How does a small helical protein hold on to a surface where greasy and charged side chains sit side by side? Covering nonpolar groups is usually favorable, but it can also strip water from their charged neighbors or push like charges together. That is the problem posed by this site on a bacterial JAB domain-containing protein.

The target sequence is: MAVKSVVLNRTLAQQFVNEVKAQYPKKAFGFFLSNERSGAPTEYIIMKEDQKDNMMDKFYDYGNYYLDHKDAGFLTSPEETVRVEKYIRNSHLHKVGVFHSHQRHPAILAKVDVDLHPSPEVWHLLISLRTVEYPQIRIFSVDSAKRVGEVDIQYTS

The starting design, a 67-residue minibinder, is: SISQRVVNKLKRQGKAAKNSEQAIAVRDELIRQFDNDPDPYTKEEYELLASLMILVFILIFKKLASK

Computed backbone of the complex, before any changes:
């Protein structure tokens, strides 16, 4: 199923942006959730843990690609994974999008982000903090063949 | 907690995974098992999930490094 546009409530978007900015320079990643499987997001979760830096020695053997992209990707703890999955199930919500932040790069998906993208049924939001006072948000689709498209954002009040 | 039979099956499937798609399928099955189980989870179960999450990253980076 190809996503062509996303309806995004302005109050929710502003809350999200403020929260991501508030933890700058810490990178942010997580999910957007909806009451409906393909609906407009009604809330978001910013994951609190990132264990990728603690696992750097496990990735070292994959050569120059790993070294060139060592800041790419996010890895939360198994405990946070289970806690968040149970919250979503118990709240009867659906993941409609994933997101992550870029500290110095524009809002464009890296190749590793495309490969890590979980499903063609969710979109991928990037928030670029290259200009932290004026973050740039873009949303992308990633299909089953890992082809990337841009998704229009329709802001509502 | 998940039954030891299921844990052992998922361990074997994770060990046999040859690409990121197979590792993701095993990881997601384990997550689904957690969603269906109301009981507290064991250290072994969390360690299995952690190892599968790491394996997915390793296989993705291996794929990208191979061009």
């Amino acid at each position: 199923m190809a996503v062509k546009s996303v309806v995004l409530n302005r109050t929710l978007a502003q809350q999200f942006v403020n929260e991501v900015k508030a933890q700058y320079p810490k990178k942010a990643f997580g999910f957007f959730l909806s009451n409906e499987r393909s609906g407009a997001p009604t809330e978001y979760i910013i994951m609190k843990e990132d264990q990728k830096d603690n696992m750097m020695d496990k990735f070292y053997d994959y050569g120059n690609y790993y070294l060139d992209h060592k800041d790419a990707g996010f890895l939360t703890s198994p405990e946070e994974t289970v806690r968040v999955e149970k919250y979503i199930r118990n709240s009867h919500l659906h993941k409609v999008g994933v997101f992550h932040s870029h500290q110095r790069h524009p809002a464009i998906l890296a190749k590793v982000d495309v490969d890590l993208h979980p499903s063609p049924e969710v979109w991928h939001l990037l928030i670029s903090l290259r200009t932290v006072e004026y973050p740039q948000i873009r949303i992308f689709s990633v299909d089953s063949a890992k082809r990337v498209g841009e998704v229009d954002i329709q802001y509502t009040s | 907690s998940i039954s030891q039979r299921v844990v052992n099956k998922l361990k074997r499937q994770g060990k046999a995974a040859k690409n990121s798609e197979q590792a993701i399928a095993v990881r997601d099955e384990l997550i689904r098992q957690f969603d269906n189980d109301p009981d507290p989870y064991t250290k072994e179960e969390y360690e299995l999930l952690a190892s599968l999450m790491i394996l997915v990253f390793i296989l993705i980076f291996k794929k990208l490094a191979s061009k």

Every structure and binding verdict here comes from computation, and none from experiment.

The binder's second helix and the loop after it lie against a target helix carrying T81, V82, E85, K86 and R89. Its third helix runs from the target's P78 across F59, Y62, Y65 and L116. Each round alters the best design so far and is judged against it.

Round 1 changes Y to P at position 41, and the replacement is predicted to improve binding. In the binder's loop, the tyrosine rests against the target's V82 and K86 and forms a hydrogen bond with the lysine. Proline keeps only the V82 contact, so the contacts alone don't explain the gain. Its constrained backbone may steady the loop. P41 is carried forward.

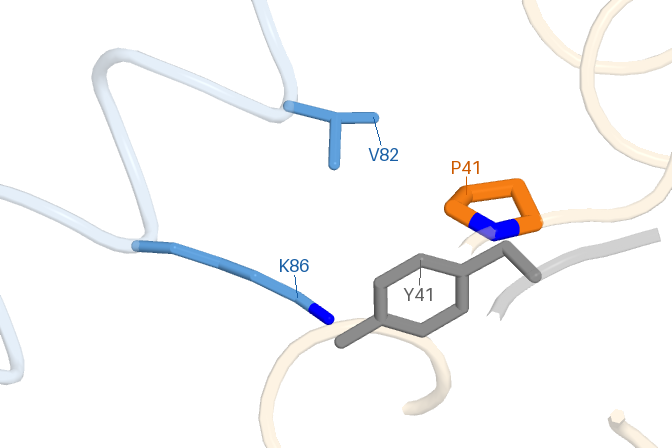
Y to P at position 41, with the old side chain in gray, the new one in orange, and target residues V82 and K86 in blue. In every panel, a dashed line is a polar contact in that particular model; the description keeps to bonds found in a majority of the models.

Round 2 tries L to Y at position 49, and predicted binding is far weaker. The leucine, in the third helix, sits against the target's P78 and T81. With tyrosine, the binder has no reliable placement on the target, perhaps because the large, rigid ring does not fit this spot. L49 stays.

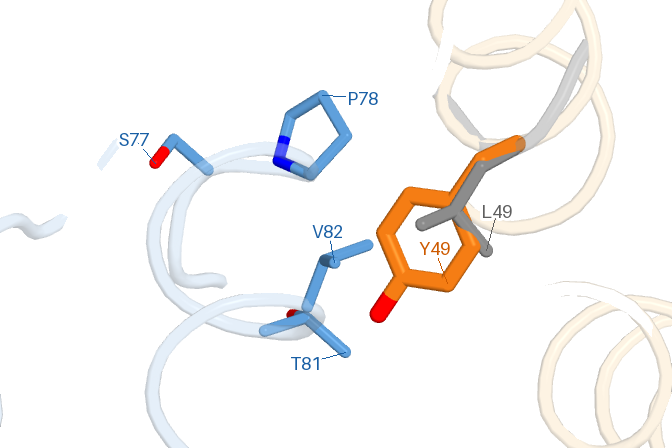
L to Y at position 49, overlaid on the earlier design's pose near target residues P78, T81 and V82.

In round 3, F to N at position 34 is expected to hurt badly. This second-helix phenylalanine covers the target's V82, and the asparagine variant cannot be placed with confidence. A small polar amide is probably a poor partner for valine's methyl groups. The replacement is dropped.

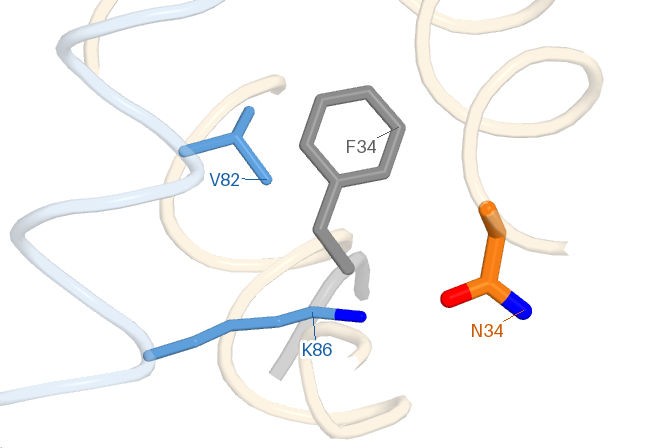
F to N at position 34, superimposed on the earlier pose beside target residues V82 and K86.

Round 4 changes I to E at position 31, which is predicted to be very harmful. The isoleucine, also in the second helix, lies against the target's E85. No dependable complex emerges for the variant, but setting one carboxylate beside another is a plausible cause. I31 is retained.

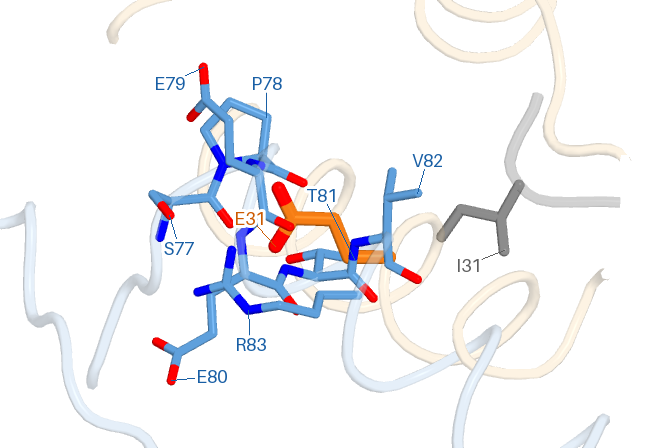
I to E at position 31, laid onto the earlier pose along target residues S77 to R83.

Round 5 brings D to A at position 35, and predicted binding becomes much stronger. The aspartate, near the end of the second helix, touches the target's R89 but holds its negative charge close to E85. Alanine nestles against E85 with no charge at all. The binder's I31 also gains contact with the target's T81, and its N36 forms a hydrogen bond to R89. Removing the repulsion likely lets the helices settle together, and A35 joins the best design so far.

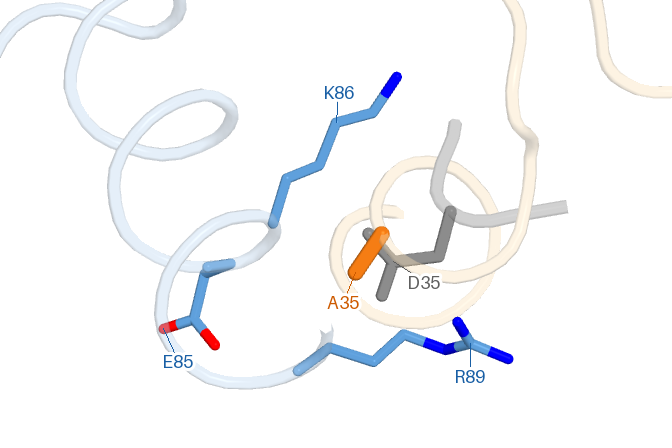
D to A at position 35, with target residues E85, K86 and R89.

Round 6 tests I to R at position 31, a replacement predicted to impair binding severely. Isoleucine now touches the target's T81 and E85, while the arginine variant finds no convincing binding arrangement. A positive charge might seem a natural match for E85, yet both charges fare badly here. The position appears to need a compact nonpolar group, and it keeps its isoleucine.

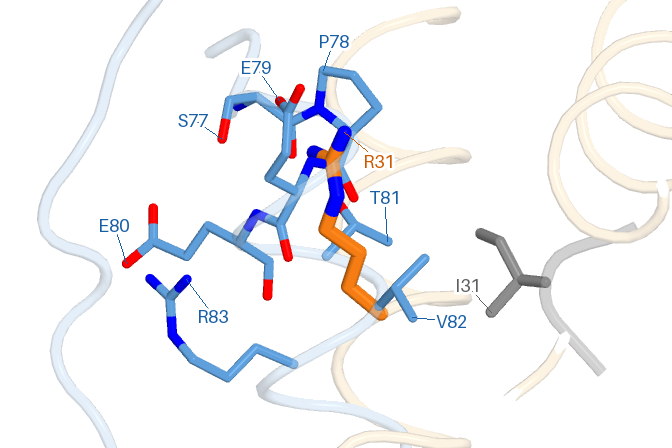
I to R at position 31, overlaid on the earlier pose with target residues S77 to R83.

In round 7, I to V at position 54 is predicted to be harmless. Though a carbon shorter, valine reaches the same target residues from the third helix, M55 and K58. The binder's M53 loses touch with the target's L75 at little apparent cost. With nothing gained, I54 stays.

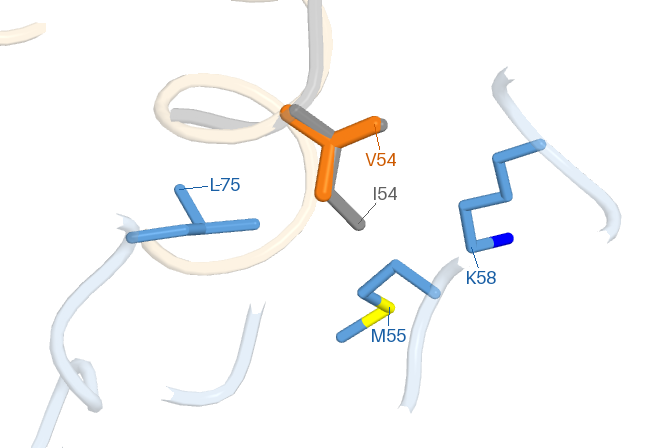
I to V at position 54, among target residues M55, K58 and L75.

Round 8 changes I to M at position 24 and is expected to help. Isoleucine at this second-helix site makes no consistent contact with the target, whereas the longer, more flexible methionine reaches its L116. Elsewhere, the binder's M53 trades the target's L75 and T76 for T81, binder F61 picks up target F59, and binder A50 eases away from target P78. The gain may come from the added nonpolar contact or from this wider adjustment. M24 is kept.

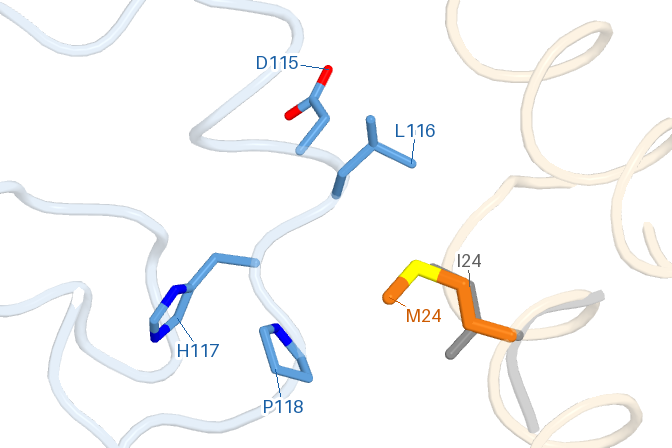
I to M at position 24, beside target residues D115, L116, H117 and P118.

Round 9 combines E to W at position 21 with K to Y at position 62, and predicted binding is much weaker. Beforehand, the binder's E21 in the second helix only grazes the target's K146, and its K62 in the third leans on the target's Y62. The variant's position on the target is too uncertain to interpret. Either new ring could be at fault, and neither is adopted.

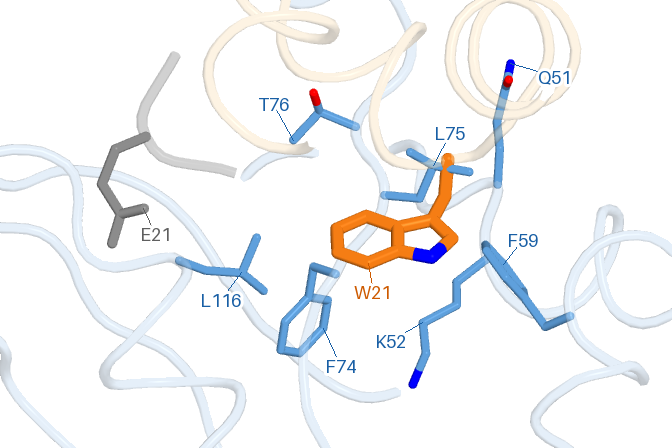
E to W at position 21, superimposed on the earlier pose with target residues including K52, F59, F74 and L116.

Round 10 pairs P to W at position 40 with F to I at position 61, leaving predicted binding about the same. The loop proline hardly reaches the target's K86, while tryptophan spreads over V82, R83 and K86. In the third helix, F61 meets the target's F59, Y62, Y65 and Y66, of which isoleucine keeps only Y62 and Y65. A gain at one site may offset a loss at the other, or both may be neutral. The pair is set aside.

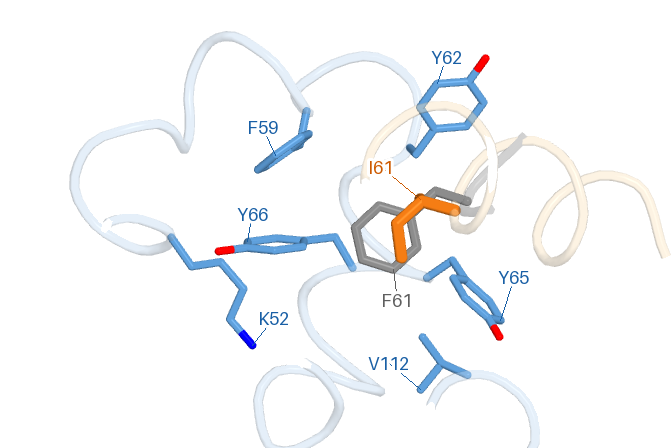
F to I at position 61, with target residues including F59, Y62, Y65 and Y66.

In round 11, F to D at position 61 is predicted to be harmful. Aspartate still touches the target's Y65 and Y66 but gives up F59 and Y62, and other contacts shift along the third helix. A carboxylate is costly to pull out of water, and it probably covers this aromatic patch poorly. F61 remains.

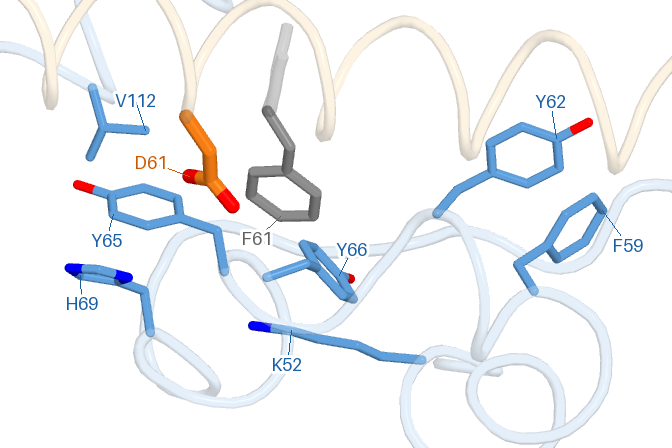
F to D at position 61, near target residues F59, Y62, Y65, Y66 and H69.

Round 12, L to I at position 49, makes no real difference to predicted binding. Both isomers rest on the target's P78, and the binder's M53 regains contact with the target's T76. Taken with the tyrosine result, this suggests that a medium-sized aliphatic group suits the position, however it branches. The best design so far keeps leucine.

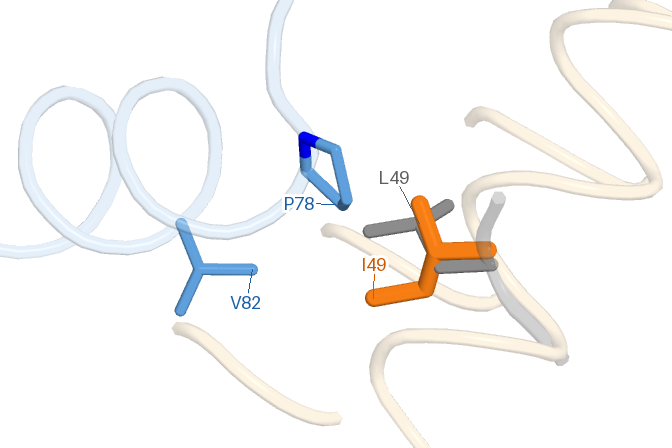
L to I at position 49, next to target residues P78 and V82.

Round 13 makes two replacements, F to L at position 34 and A to Q at position 50, which together are predicted to be helpful. Leucine preserves the nonpolar contact with the target's V82. In the third helix, A50 merely brushes the target's P78, while glutamine extends to hydrogen-bond with Q51 and lie against M55, a contact the binder's I54 gives up. The new hydrogen bond is an appealing explanation, but neither replacement is tested alone, so the credit belongs to the pair. Both are carried forward.

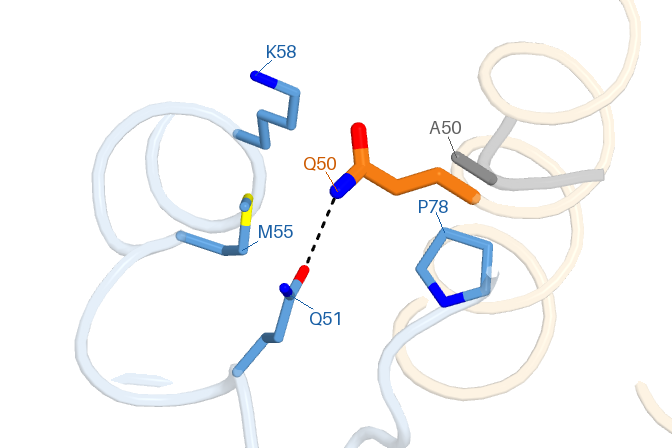
A to Q at position 50, with target residues Q51, M55, K58 and P78.

Round 14 changes N to R at position 36 and is expected neither to help nor to hurt. Both side chains touch the target's R89 from the end of the second helix, although arginine brings a like charge close. Its long, flexible chain may let water screen the repulsion. N36 stays.

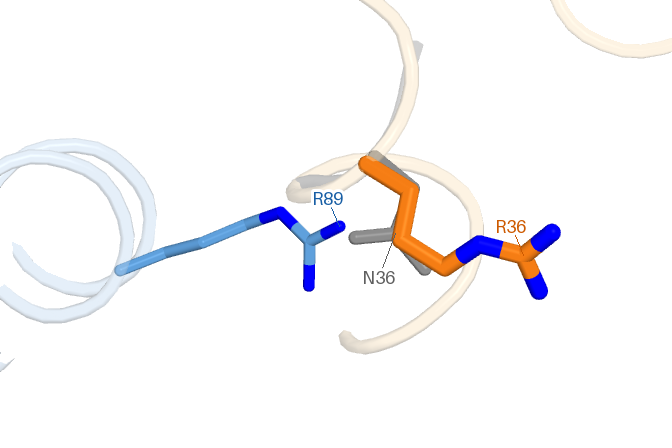
N to R at position 36, beside target residue R89.

With E to D at position 21 in round 15, predicted binding is essentially unchanged. Glutamate makes only glancing contact with the target's K146, while aspartate forms a salt bridge to it. Exposed ion pairs often earn little because both partners are already well hydrated, which may be the case here. E21 is retained.

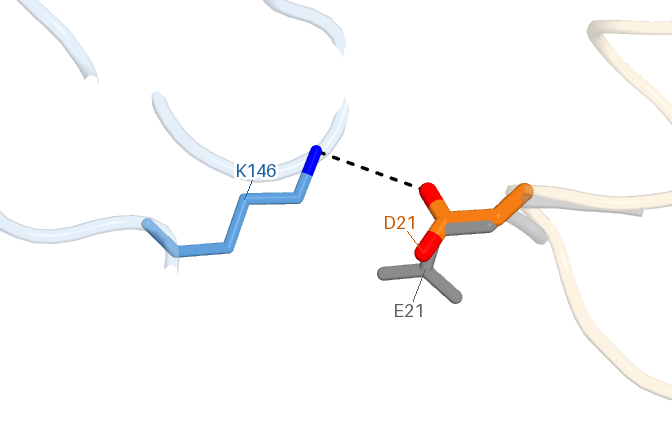
E to D at position 21, with target residue K146.

Round 16 tries A to E at position 35, which is predicted to impair binding. Glutamate keeps alanine's contact with the target's E85 and adds one with R89, but it also returns a negative charge to E85's side. Both acidic residues now trail alanine here, strengthening the case for repulsion. A35 stays.

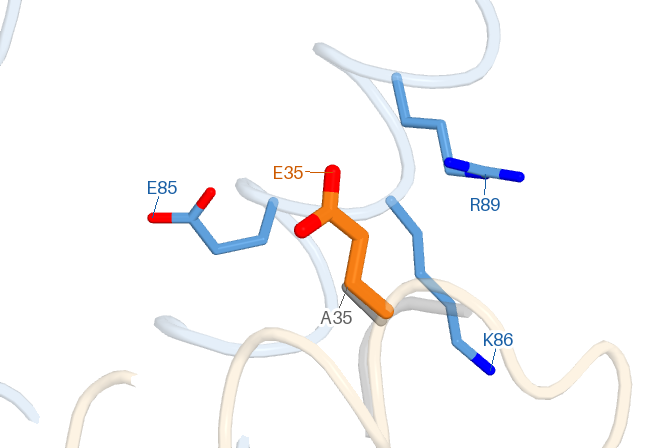
A to E at position 35, near target residues E85, K86 and R89.

In round 17, L to F at position 64 is predicted to be harmless. Late in the third helix, leucine touches the target's Y65, K111 and V112, and phenylalanine adds D115. The binder's I60 gains the target's V112, but its Q50 loses the hydrogen bond to the target's Q51. The ring seems to fit without any net benefit, so L64 remains.

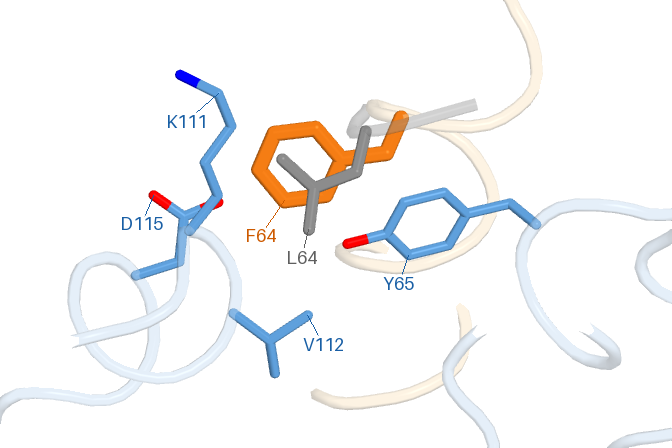
L to F at position 64, among target residues Y65, K111, V112 and D115.

Round 18 changes F to Y at position 57, and predicted binding holds steady. Either ring reaches from the third helix into a pocket lined by the target's K52, F59, G73, F74, L75 and L116. Tyrosine adds a hydrogen bond to the backbone of F74, which may only repay the cost of taking its hydroxyl out of water. F57 is kept.

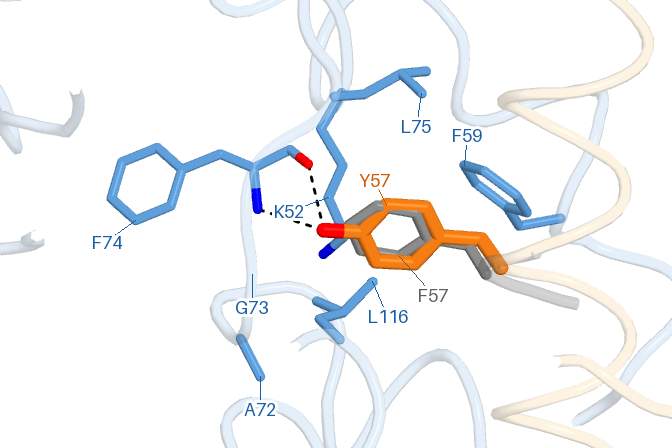
F to Y at position 57, with target residues including K52, F59, F74 and L116.

Round 19 tests F to Q at position 61, and the replacement is expected to hurt. Phenylalanine at this stage lies against the target's Y65 and Y66, whereas glutamine touches Y65 and H69. The binder's F57 also loses the target's L75 and L116. Since a neutral amide falls short just as aspartate does, the likely problem is the loss of nonpolar surface, beyond any effect of charge. F61 stays.

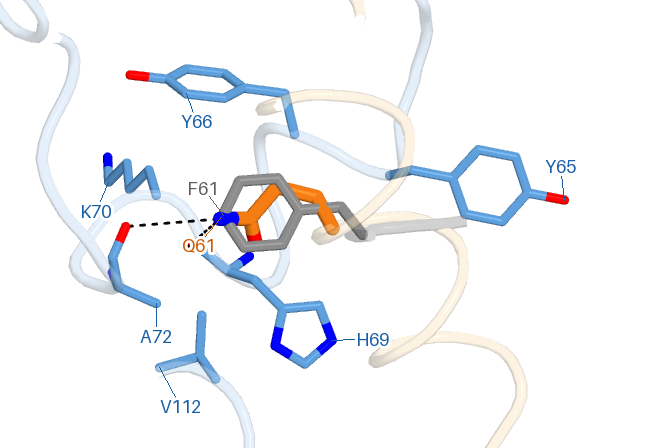
F to Q at position 61, near target residues Y65, Y66 and H69.

The best design overall is the one from round 13, with far stronger predicted binding than the start and a confidently modelled interface. It carries M24, L34, A35, P41 and Q50.

Its sequence is: SISQRVVNKLKRQGKAAKNSEQAMAVRDELIRQLANDPDPPTKEEYELLQSLMILVFILIFKKLASK

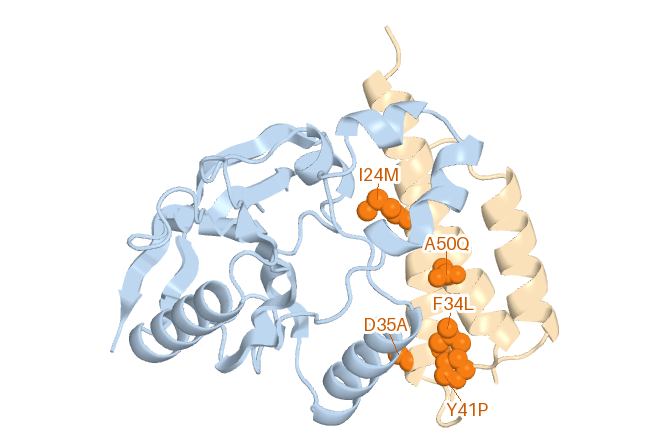
The whole final complex, with the target in pale blue, the binder in pale orange and the side chains that differ from the start as orange spheres.

What does this target want from a binder? The predictions favor a largely nonpolar face on the third helix. Position 57 fills the pocket around the target's F59, F74 and L116 with either F or Y. Position 61 favors a hydrophobic group against the target's Y65 and Y66, with F the best supported. L or I suits position 49 over the target's P78, I or V serves at 54, and L or F at 64. The binder's Y46, M53, I58 and I60 extend this face, though no round varies them.

Along the second helix, the predictions favor isoleucine at 31, a nonpolar residue at 34 to cover the target's V82, and a small, uncharged one at 35 beside the target's E85. They also favor L34 together with Q50, proline in the loop at 41, and methionine at 24, although that methionine shows no steady target contact in the final model.

The things to avoid, by the same predictions, are a charge of either sign at 31, an acid at 35, a polar side chain at 34 or 61, and a bulky ring at 49. An extra salt bridge or hydrogen bond does not by itself promise stronger predicted binding. The largest computed gain comes from removing a badly placed charge.